How does a binder grip a surface where greasy side chains lie beside exposed backbone? It has to cover the former without stranding the latter, because a polar group that loses its water needs another hydrogen-bond partner. That is the problem posed here by a thiol reductase thioredoxin from a Candidatus Bathyarchaeota archaeon.

The target: MSDVLTVVDFWHERCPWCLMLDPVINELAEEYAGKIKFVKLNVLQSLGNRKLALSYGIMGTPTLVFFCAGRIVGQAVGFMPKENLKKILNDMLQRHRDCIEKSTPLEI

Our starting binder, a 116-residue nanobody: QLQLVESGGGLVQAGGSLRLSCTASGSTGNMGWFRQGPGKEREFVAYINWGGDRTYYADSVKGRFTISRDNAKNTLYLQMNSLKSEDTAVYYCAAEDLSDLAGYVWGKGTRVTVSS

Here is the predicted structure of the unmutated complex.
Amino acid sequence: MSDVLTVVDFWHERCPWCLMLDPVINELAEEYAGKIKFVKLNVLQSLGNRKLALSYGIMGTPTLVFFCAGRIVGQAVGFMPKENLKKILNDMLQRHRDCIEKSTPLEI
Amino acid sequence: QLQLVESGGGLVQAGGSLRLSCTASGSTGNMGWFRQGPGKEREFVAYINWGGDRTYYADSVKGRFTISRDNAKNTLYLQMNSLKSEDTAVYYCAAEDLSDLAGYVWGKGTRVTVSS
């Protein structure tokens, strides 16, 4: 239950590009600690996970989906090098700030 | 069930060129090439996303190899230029099966031999 940008990594163990992306994600999770919450969702782990991935229109893995307070603010499809992903993360942080500023914050 | 068939392998002199093809029997997502040289583990060569607008290469092949795809023909290509003896390997096509989100499928491979 946080108001920080959440990134969900839709992946599975038989996806070679997902495995190549893992070290990139691990490095960025450290660099963005406190600013971005990274979550991994294994689409093979359950029927529920697979249905959730399909409900977001995910056509393949890896796919990163960016959330602001439960709403999607962006999506990044496929593998990319660290510097490209870093640019995407910074753009999504801006979108997250815009989302929060335009929405009435939930009270205390 | 998605099937992948590689072709275009063969014997080529160092400095030469070769074009590999991989034809898929159905819709594919992310695709790429891997290779396995003699006595080595399978290694990444090149990646292309399903849109075709993002590619990534292993450092050992950057500037020499070009990956592309033709979605109308369900075909993946690898253009290999300036070939070196260390490029000798069995080249495998790998593709995401869009009919099964969890599925990645591999071809049987095509052999490339680069002679001095």
């Amino acid at each position: 239950m946080s108001d920080v940008l959440t990134v969900v990594d839709f992946w599975h163990e038989r996806c070679p590009w997902c495995l190549m992306l893992d070290p990139v994600i691990n490095e960025l999770a450290e660099e963005y600690a406190g600013k971005i919450k990274f979550v991994k969702l294994n689409v093979l782990q359950s029927l529920g996970n697979r249905k959730l991935a399909l409900s977001y229109g995910i056509m393949g893995t890896p796919t990163l989906v960016f959330f602001c307070a439960g709403r999607i603010v962006g999506q990044a499809v496929g593998f990319m090098p660290k510097e490209n992903l870093k640019k995407i993360l910074n753009d999504m942080l801006q979108r997250h700030r815009d989302c929060i500023e335009k929405s009435t914050p939930l009270e205390i | 069930q998605l099937q992948l068939v590689e072709s275009g392998g063969g014997l080529v002199q160092a400095g030469g060129s070769l074009r590999l093809s991989c034809t898929a029997s159905g819709s594919t997502g992310n695709m790429g090439w891997f290779r396995q040289g003699p006595g080595k583990e399978r290694e990444f060569v090149a990646y292309i996303n399903w849109g075709g607008d993002r590619t990534y290469y292993a450092d050992s092949v950057k500037g020499r190899f070009t990956i592309s795809r033709d979605n109308a023909k369900n075909t993946l290509y690898l253009q290999m230029n300036s070939l070196k003896s260390e490029d000798t390997a069995v080249y495998y096509c790998a593709a995401e099966d869009l009919s099964d989100l969890a599925g990645y499928v591999w071809g049987k491979g095509t052999r490339v031999t680069v002679s001095s």

Numbering runs sequentially along each chain, following no antibody scheme. Every change is in the binder, and each mutant is built on, and compared with, the best design so far. All structures and binding effects here are computed predictions, not laboratory measurements.

## Mutant 1

Q: Binder N30 hydrogen-bonds to the backbone of target T61, and binder Y56 rests on target F79 and P81. Does binding survive N30L + Y56D intact?

A: No, predicted binding weakens, and we stay with the start. No reliable pose emerges. Leucine's side chain cannot hydrogen-bond, and aspartate brings charge to a greasy patch, so either could be responsible.

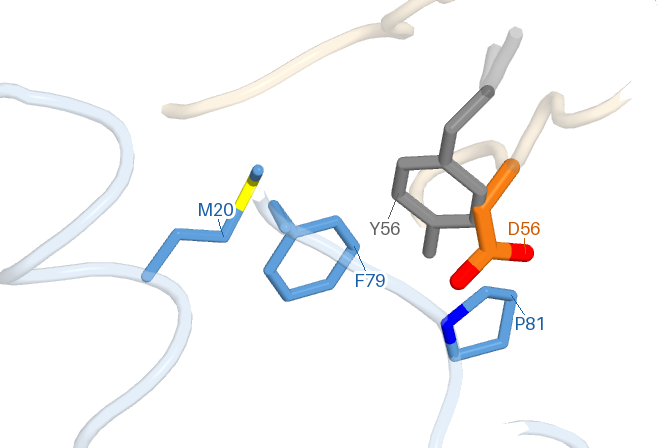
Y56D near target M20, F79 and P81, with the old side chain gray, the new one orange and target residues blue. Here and below, any dashes link polar atoms that lie close in one sampled model; the text counts only contacts that most of the models share.

## Mutant 2

Q: Binder N30 still bonds to target T61, while binder A102 touches target L44 and bonds through its backbone to target R14. Would you keep N30M + A102G or drop it?

A: Keep it; predicted binding improves. M30 lies against target W17, P62 and G78, and the G102 backbone bonds to target H12. Binder L101 gains contacts with target R50 and L54, though binder Y47 loses its bond to target F79. Methionine may fill a hollow, or glycine may let the loop settle; we cannot separate the two.

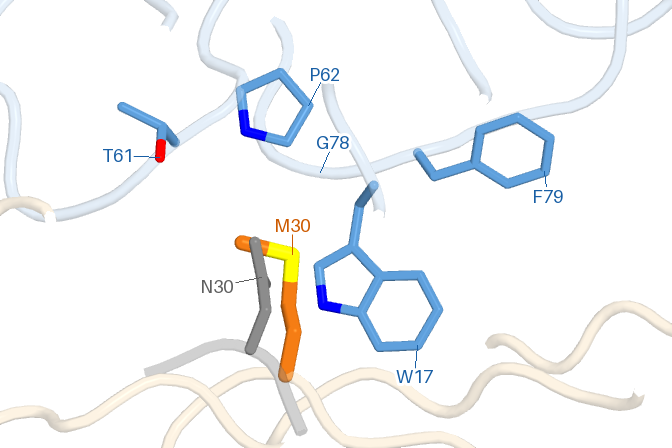
N30M beside target W17, T61, P62 and G78.

## Mutant 3

Q: Binder M30 now meets target W17, P62 and G78. Up, down, or flat: binding after M30W?

A: Sharply down, in the prediction, with no dependable pose. A rigid double ring probably cannot fit where a flexible chain does. Methionine stays.

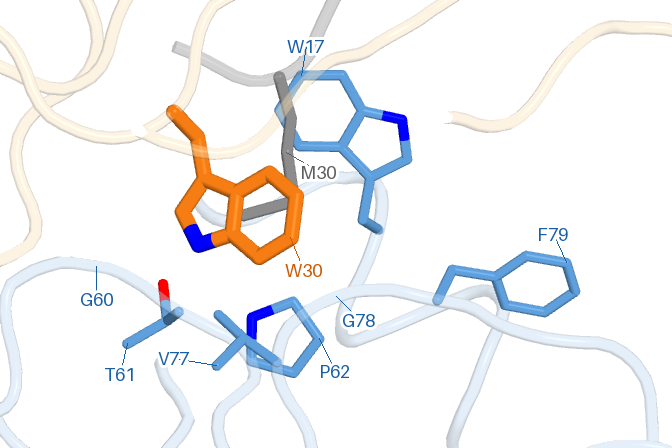
M30W among target W17, T61, P62 and G78.

## Mutant 4

Q: Neither W50 nor L98 of the binder holds a steady target contact at this point. Would W50R + L98W make the binder better?

A: Probably, yes; predicted binding improves, and both changes carry forward. W98 leans on target M59, while binder R50 finds no steady partner. Binder Y47 regains its bond to target F79, and binder Y104 adds one to target W17. The larger side chain at 98 is a plausible cause, but it is not tested alone.

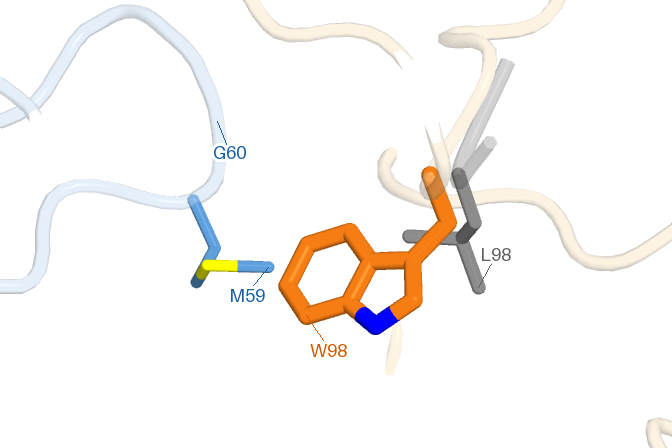
L98W next to target M59 and G60.

## Mutant 5

Q: Binder Y47 touches target W17 and F79 and bonds to the F79 backbone. Binder E96 lies over target G60 and bonds to the backbone of target T61. Does binding survive Y47H + E96D intact?

A: No, it is predicted to weaken, so we discard the pair. H47 keeps the packing without the hydrogen bond, and D96 only grazes its partners. Both side chains seem too short to reach the target backbone.

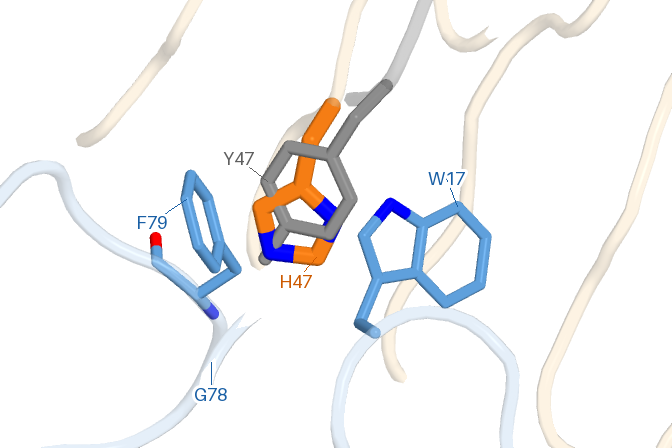
Y47H with target W17, G78 and F79.

## Mutant 6

Q: Binder W98 contacts target M59, and binder G102 merely skims the target around H12 and L44. Would you keep W98L + G102A or drop it?

A: Drop it; modelled binding suffers. L98 has no steady contact. A102 reaches target L44, but binder L101 loses its hold on target R50 and L54. Both changes restore starting residues, which suggests that at least one of the earlier swaps matters.

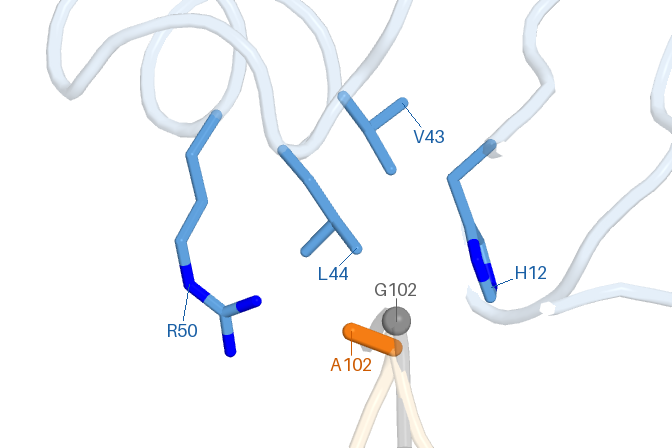
G102A near target H12, V43, L44 and R50.

## Mutant 7

Q: Binder Y104 sits against target C15, P16 and W17, hydrogen-bonding to W17 and the backbone of target T61. Up, down, or flat: binding after Y104G?

A: Predicted binding goes far down, and no trustworthy pose remains. Glycine removes both ring and hydroxyl, so we infer that this tyrosine is an anchor, and we retain it.

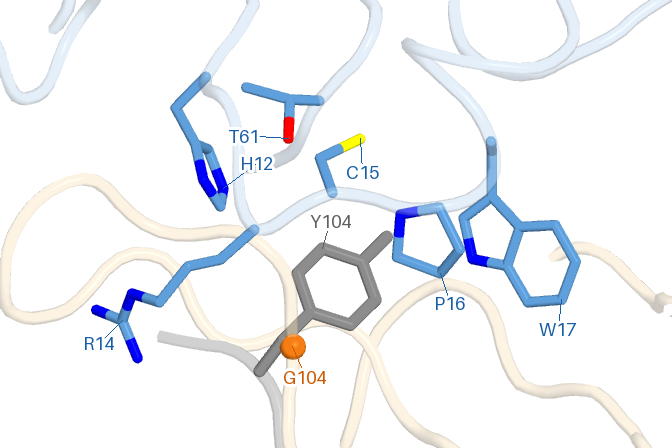
Y104G laid onto the earlier design's pose, with target C15, P16, W17 and T61.

## Mutant 8

Q: Binder G102 only brushes target H12, R14, V43, L44 and R50. Would G102H make the binder better?

A: Probably not; it looks far worse in the prediction, so glycine stays. H102 bonds through its backbone to target H12 and presses on target H12, V43 and I58. Yet binder D100 loses its salt bridge to target R50, and binder Y47 and L101 also lose interactions. Bulk here apparently buys contacts by displacing more valuable ones.

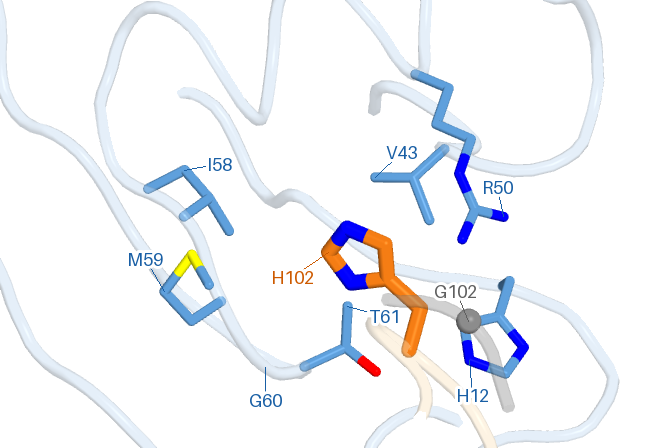
G102H among target H12, V43, R50 and I58.

## Mutant 9

Q: Binder Y47 engages target W17 and F79. Binder L101 touches target L54 and G60, and its backbone bonds to target R50. Does binding survive Y47N + L101G intact?

A: No, computed binding weakens greatly, and we keep neither change. N47 retains only target W17, G101 scarcely reaches the target, and the salt bridge from binder D100 disappears. Shrinking both side chains probably gives up too much buried surface, despite new packing elsewhere.

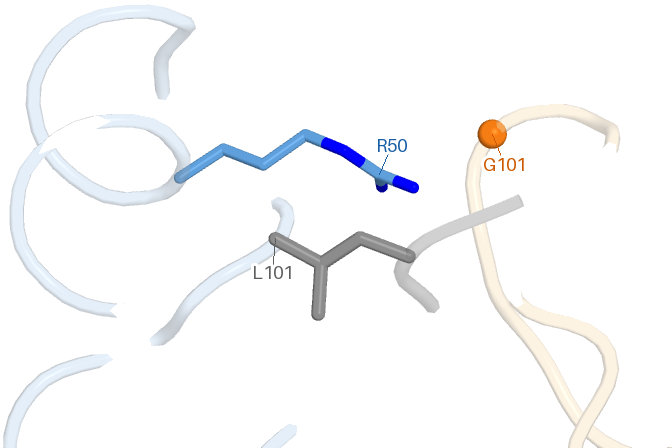
L101G near target R50, with the old binder laid onto the new pose.

## Mutant 10

Q: Binder Y47 bonds to the backbone of target F79, and binder Y56 covers target F79 and P81. Would you keep Y47F + Y56D or drop it?

A: Drop it; predicted binding suffers badly. F47 touches target W17 and G78 but has no hydroxyl for the bond, and D56 holds only target P81. Both mutants containing Y56D fare worse, hinting that charge is unwelcome here, though neither isolates it.

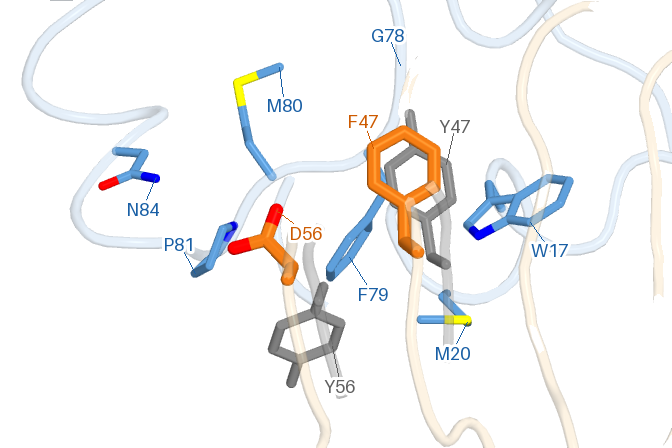
Y47F + Y56D beside target W17, G78, F79 and P81.

## Mutant 11

Q: Binder E96 reaches across target G60 to the backbone of target T61. Up, down, or flat: binding after E96R?

A: Steeply down, as modelled, with no convincing pose, so glutamate stays. Glutamate accepts hydrogen bonds, whereas arginine is a longer, oppositely charged donor that probably cannot serve the same backbone group.

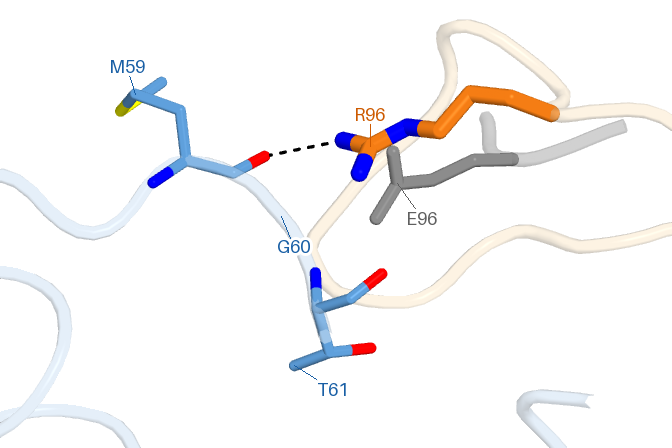
E96R by target M59, G60 and T61.

## Mutant 12

Q: Binder R54 hydrogen-bonds to the backbone of target V77 and F79. Would R54F make the binder better?

A: Probably, yes; predicted binding improves, making this the best design so far. F54 settles on target M80 and P81, while binder M30 gains target V77 and binder W98 gains target G60. Hydrogen bonds that compete with water can be worth little, so covering this greasy patch may pay better.

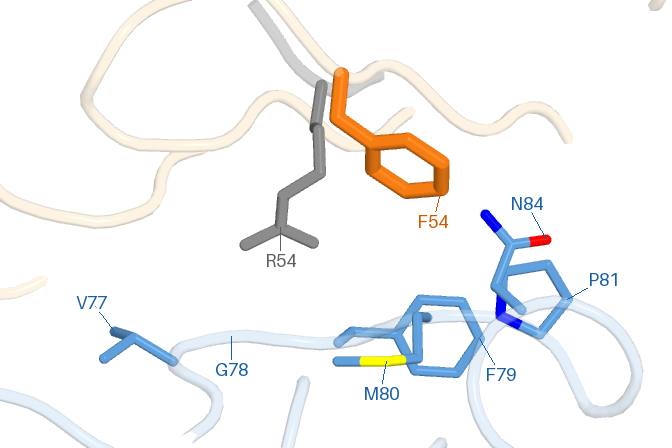
R54F alongside target V77, F79, M80 and P81.

## Mutant 13

Q: Binder M30 now contacts target T61, V77 and G78, and binder W98 covers target M59 and G60. Does binding survive M30S + W98L intact?

A: No, it is expected to weaken, and we set this mutant aside. S30 only grazes target W17, and L98 hardly meets target M59. Lost packing is the likely cost, though we cannot divide it between the positions.

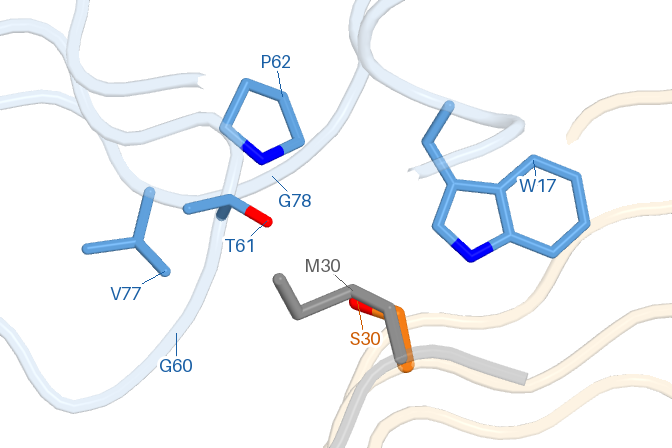
M30S near target W17, T61, V77 and G78.

## Mutant 14

Q: Binder Y47 meets target W17 and F79, while binder Y56 spans target M20, F79 and P81. Would you keep Y47W + Y56L or drop it?

A: Drop it; computed binding suffers greatly. Without a reliable pose, contacts cannot tell us why. Tryptophan may crowd the site, and leucine may cover less than a flat ring does.

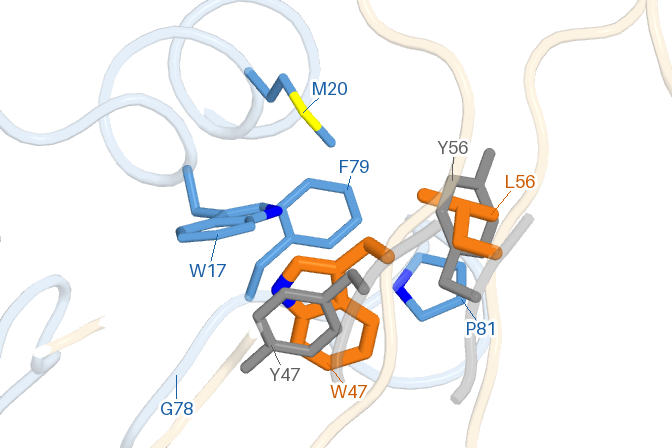
Y47W + Y56L with target W17, M20, F79 and P81.

## Mutant 15

Q: Binder F54 rests on target M80 and P81. Binder L101 nestles among target V43, L54, M59 and G60, its backbone bonded to target R50. Up, down, or flat: binding after F54L + L101Y?

A: Far down, by prediction, so neither change stays. The binder's new leucine touches only target M80. Y101 still packs, but its backbone bond is gone, as is the salt bridge from binder D100. Tyrosine may push the loop out of position, while the smaller residue at 54 may add to the loss.

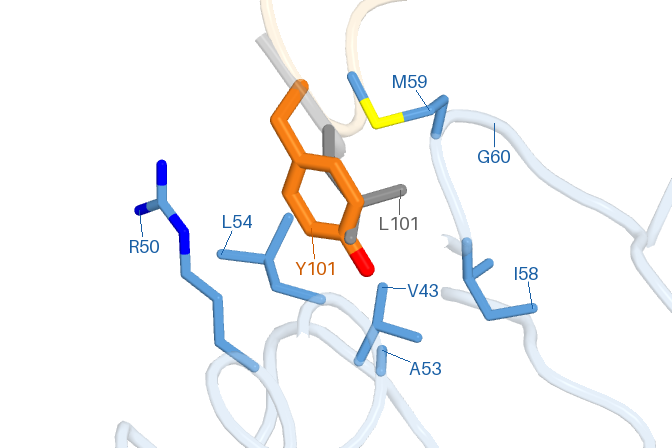
L101Y among target V43, R50, L54 and M59.

## Mutant 16

Q: Binder S99 has no lasting contact with the target. Would S99A make the binder better?

A: Probably not; predicted binding looks about unchanged, and serine stays. A99 finds no steady partner either, and binder L101 loses its contact with target M59 at no evident cost. The hydroxyl seems to contribute little.

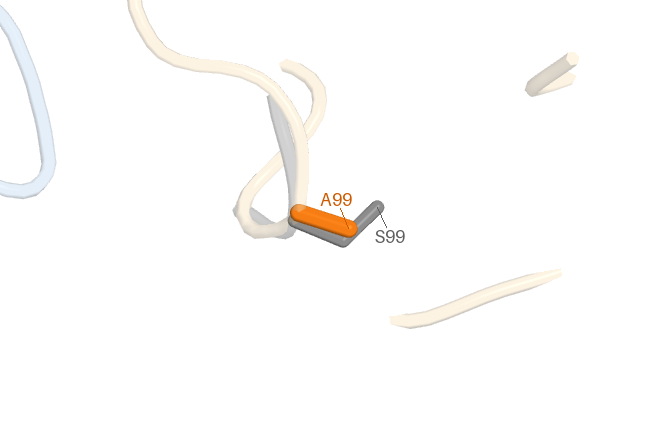
S99A, with no target residue close enough to be drawn.

## What this target wants

The best design overall is mutant 12, carrying N30M + W50R + R54F + L98W + A102G. It is predicted to bind far better than the start, with a confidently modelled interface.

Its sequence: QLQLVESGGGLVQAGGSLRLSCTASGSTGMMGWFRQGPGKEREFVAYINRGGDFTYYADSVKGRFTISRDNAKNTLYLQMNSLKSEDTAVYYCAAEDWSDLGGYVWGKGTRVTVSS

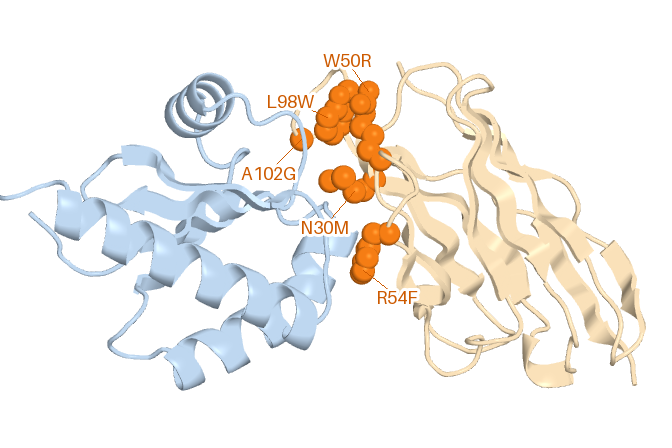
The final complex, with the target pale blue, the binder pale orange and side chains that differ from the start as orange spheres.

The predictions favor aromatic cover for the target's greasy surface. Binder F34, F44, Y104 and W106 gather around target P16, W17 and M20, while binder Y47, F54 and Y56 cover the target from F79 to P81. Single changes support tyrosine at binder position 104 and phenylalanine at 54; F34, F44 and W106 remain untested.

They also favor polar groups with enough reach to meet the target backbone: binder E96 and Y104 at target T61, and binder Y47 at target F79. Binder D100 supplies a negative charge for target R50.

Elsewhere on the binder, size appears to matter. The preferred combination is a flexible methionine at 30, a broad tryptophan at 98, a leucine at 101 and a glycine at 102, although the evidence for 98 and 101 comes from paired changes. The predictions argue against tryptophan at 30, histidine at 102, arginine at 96 and stripping the side chain from 104, and less directly against replacing the tyrosines at 47 and 56. A new contact seems worth having only if it outweighs those it displaces.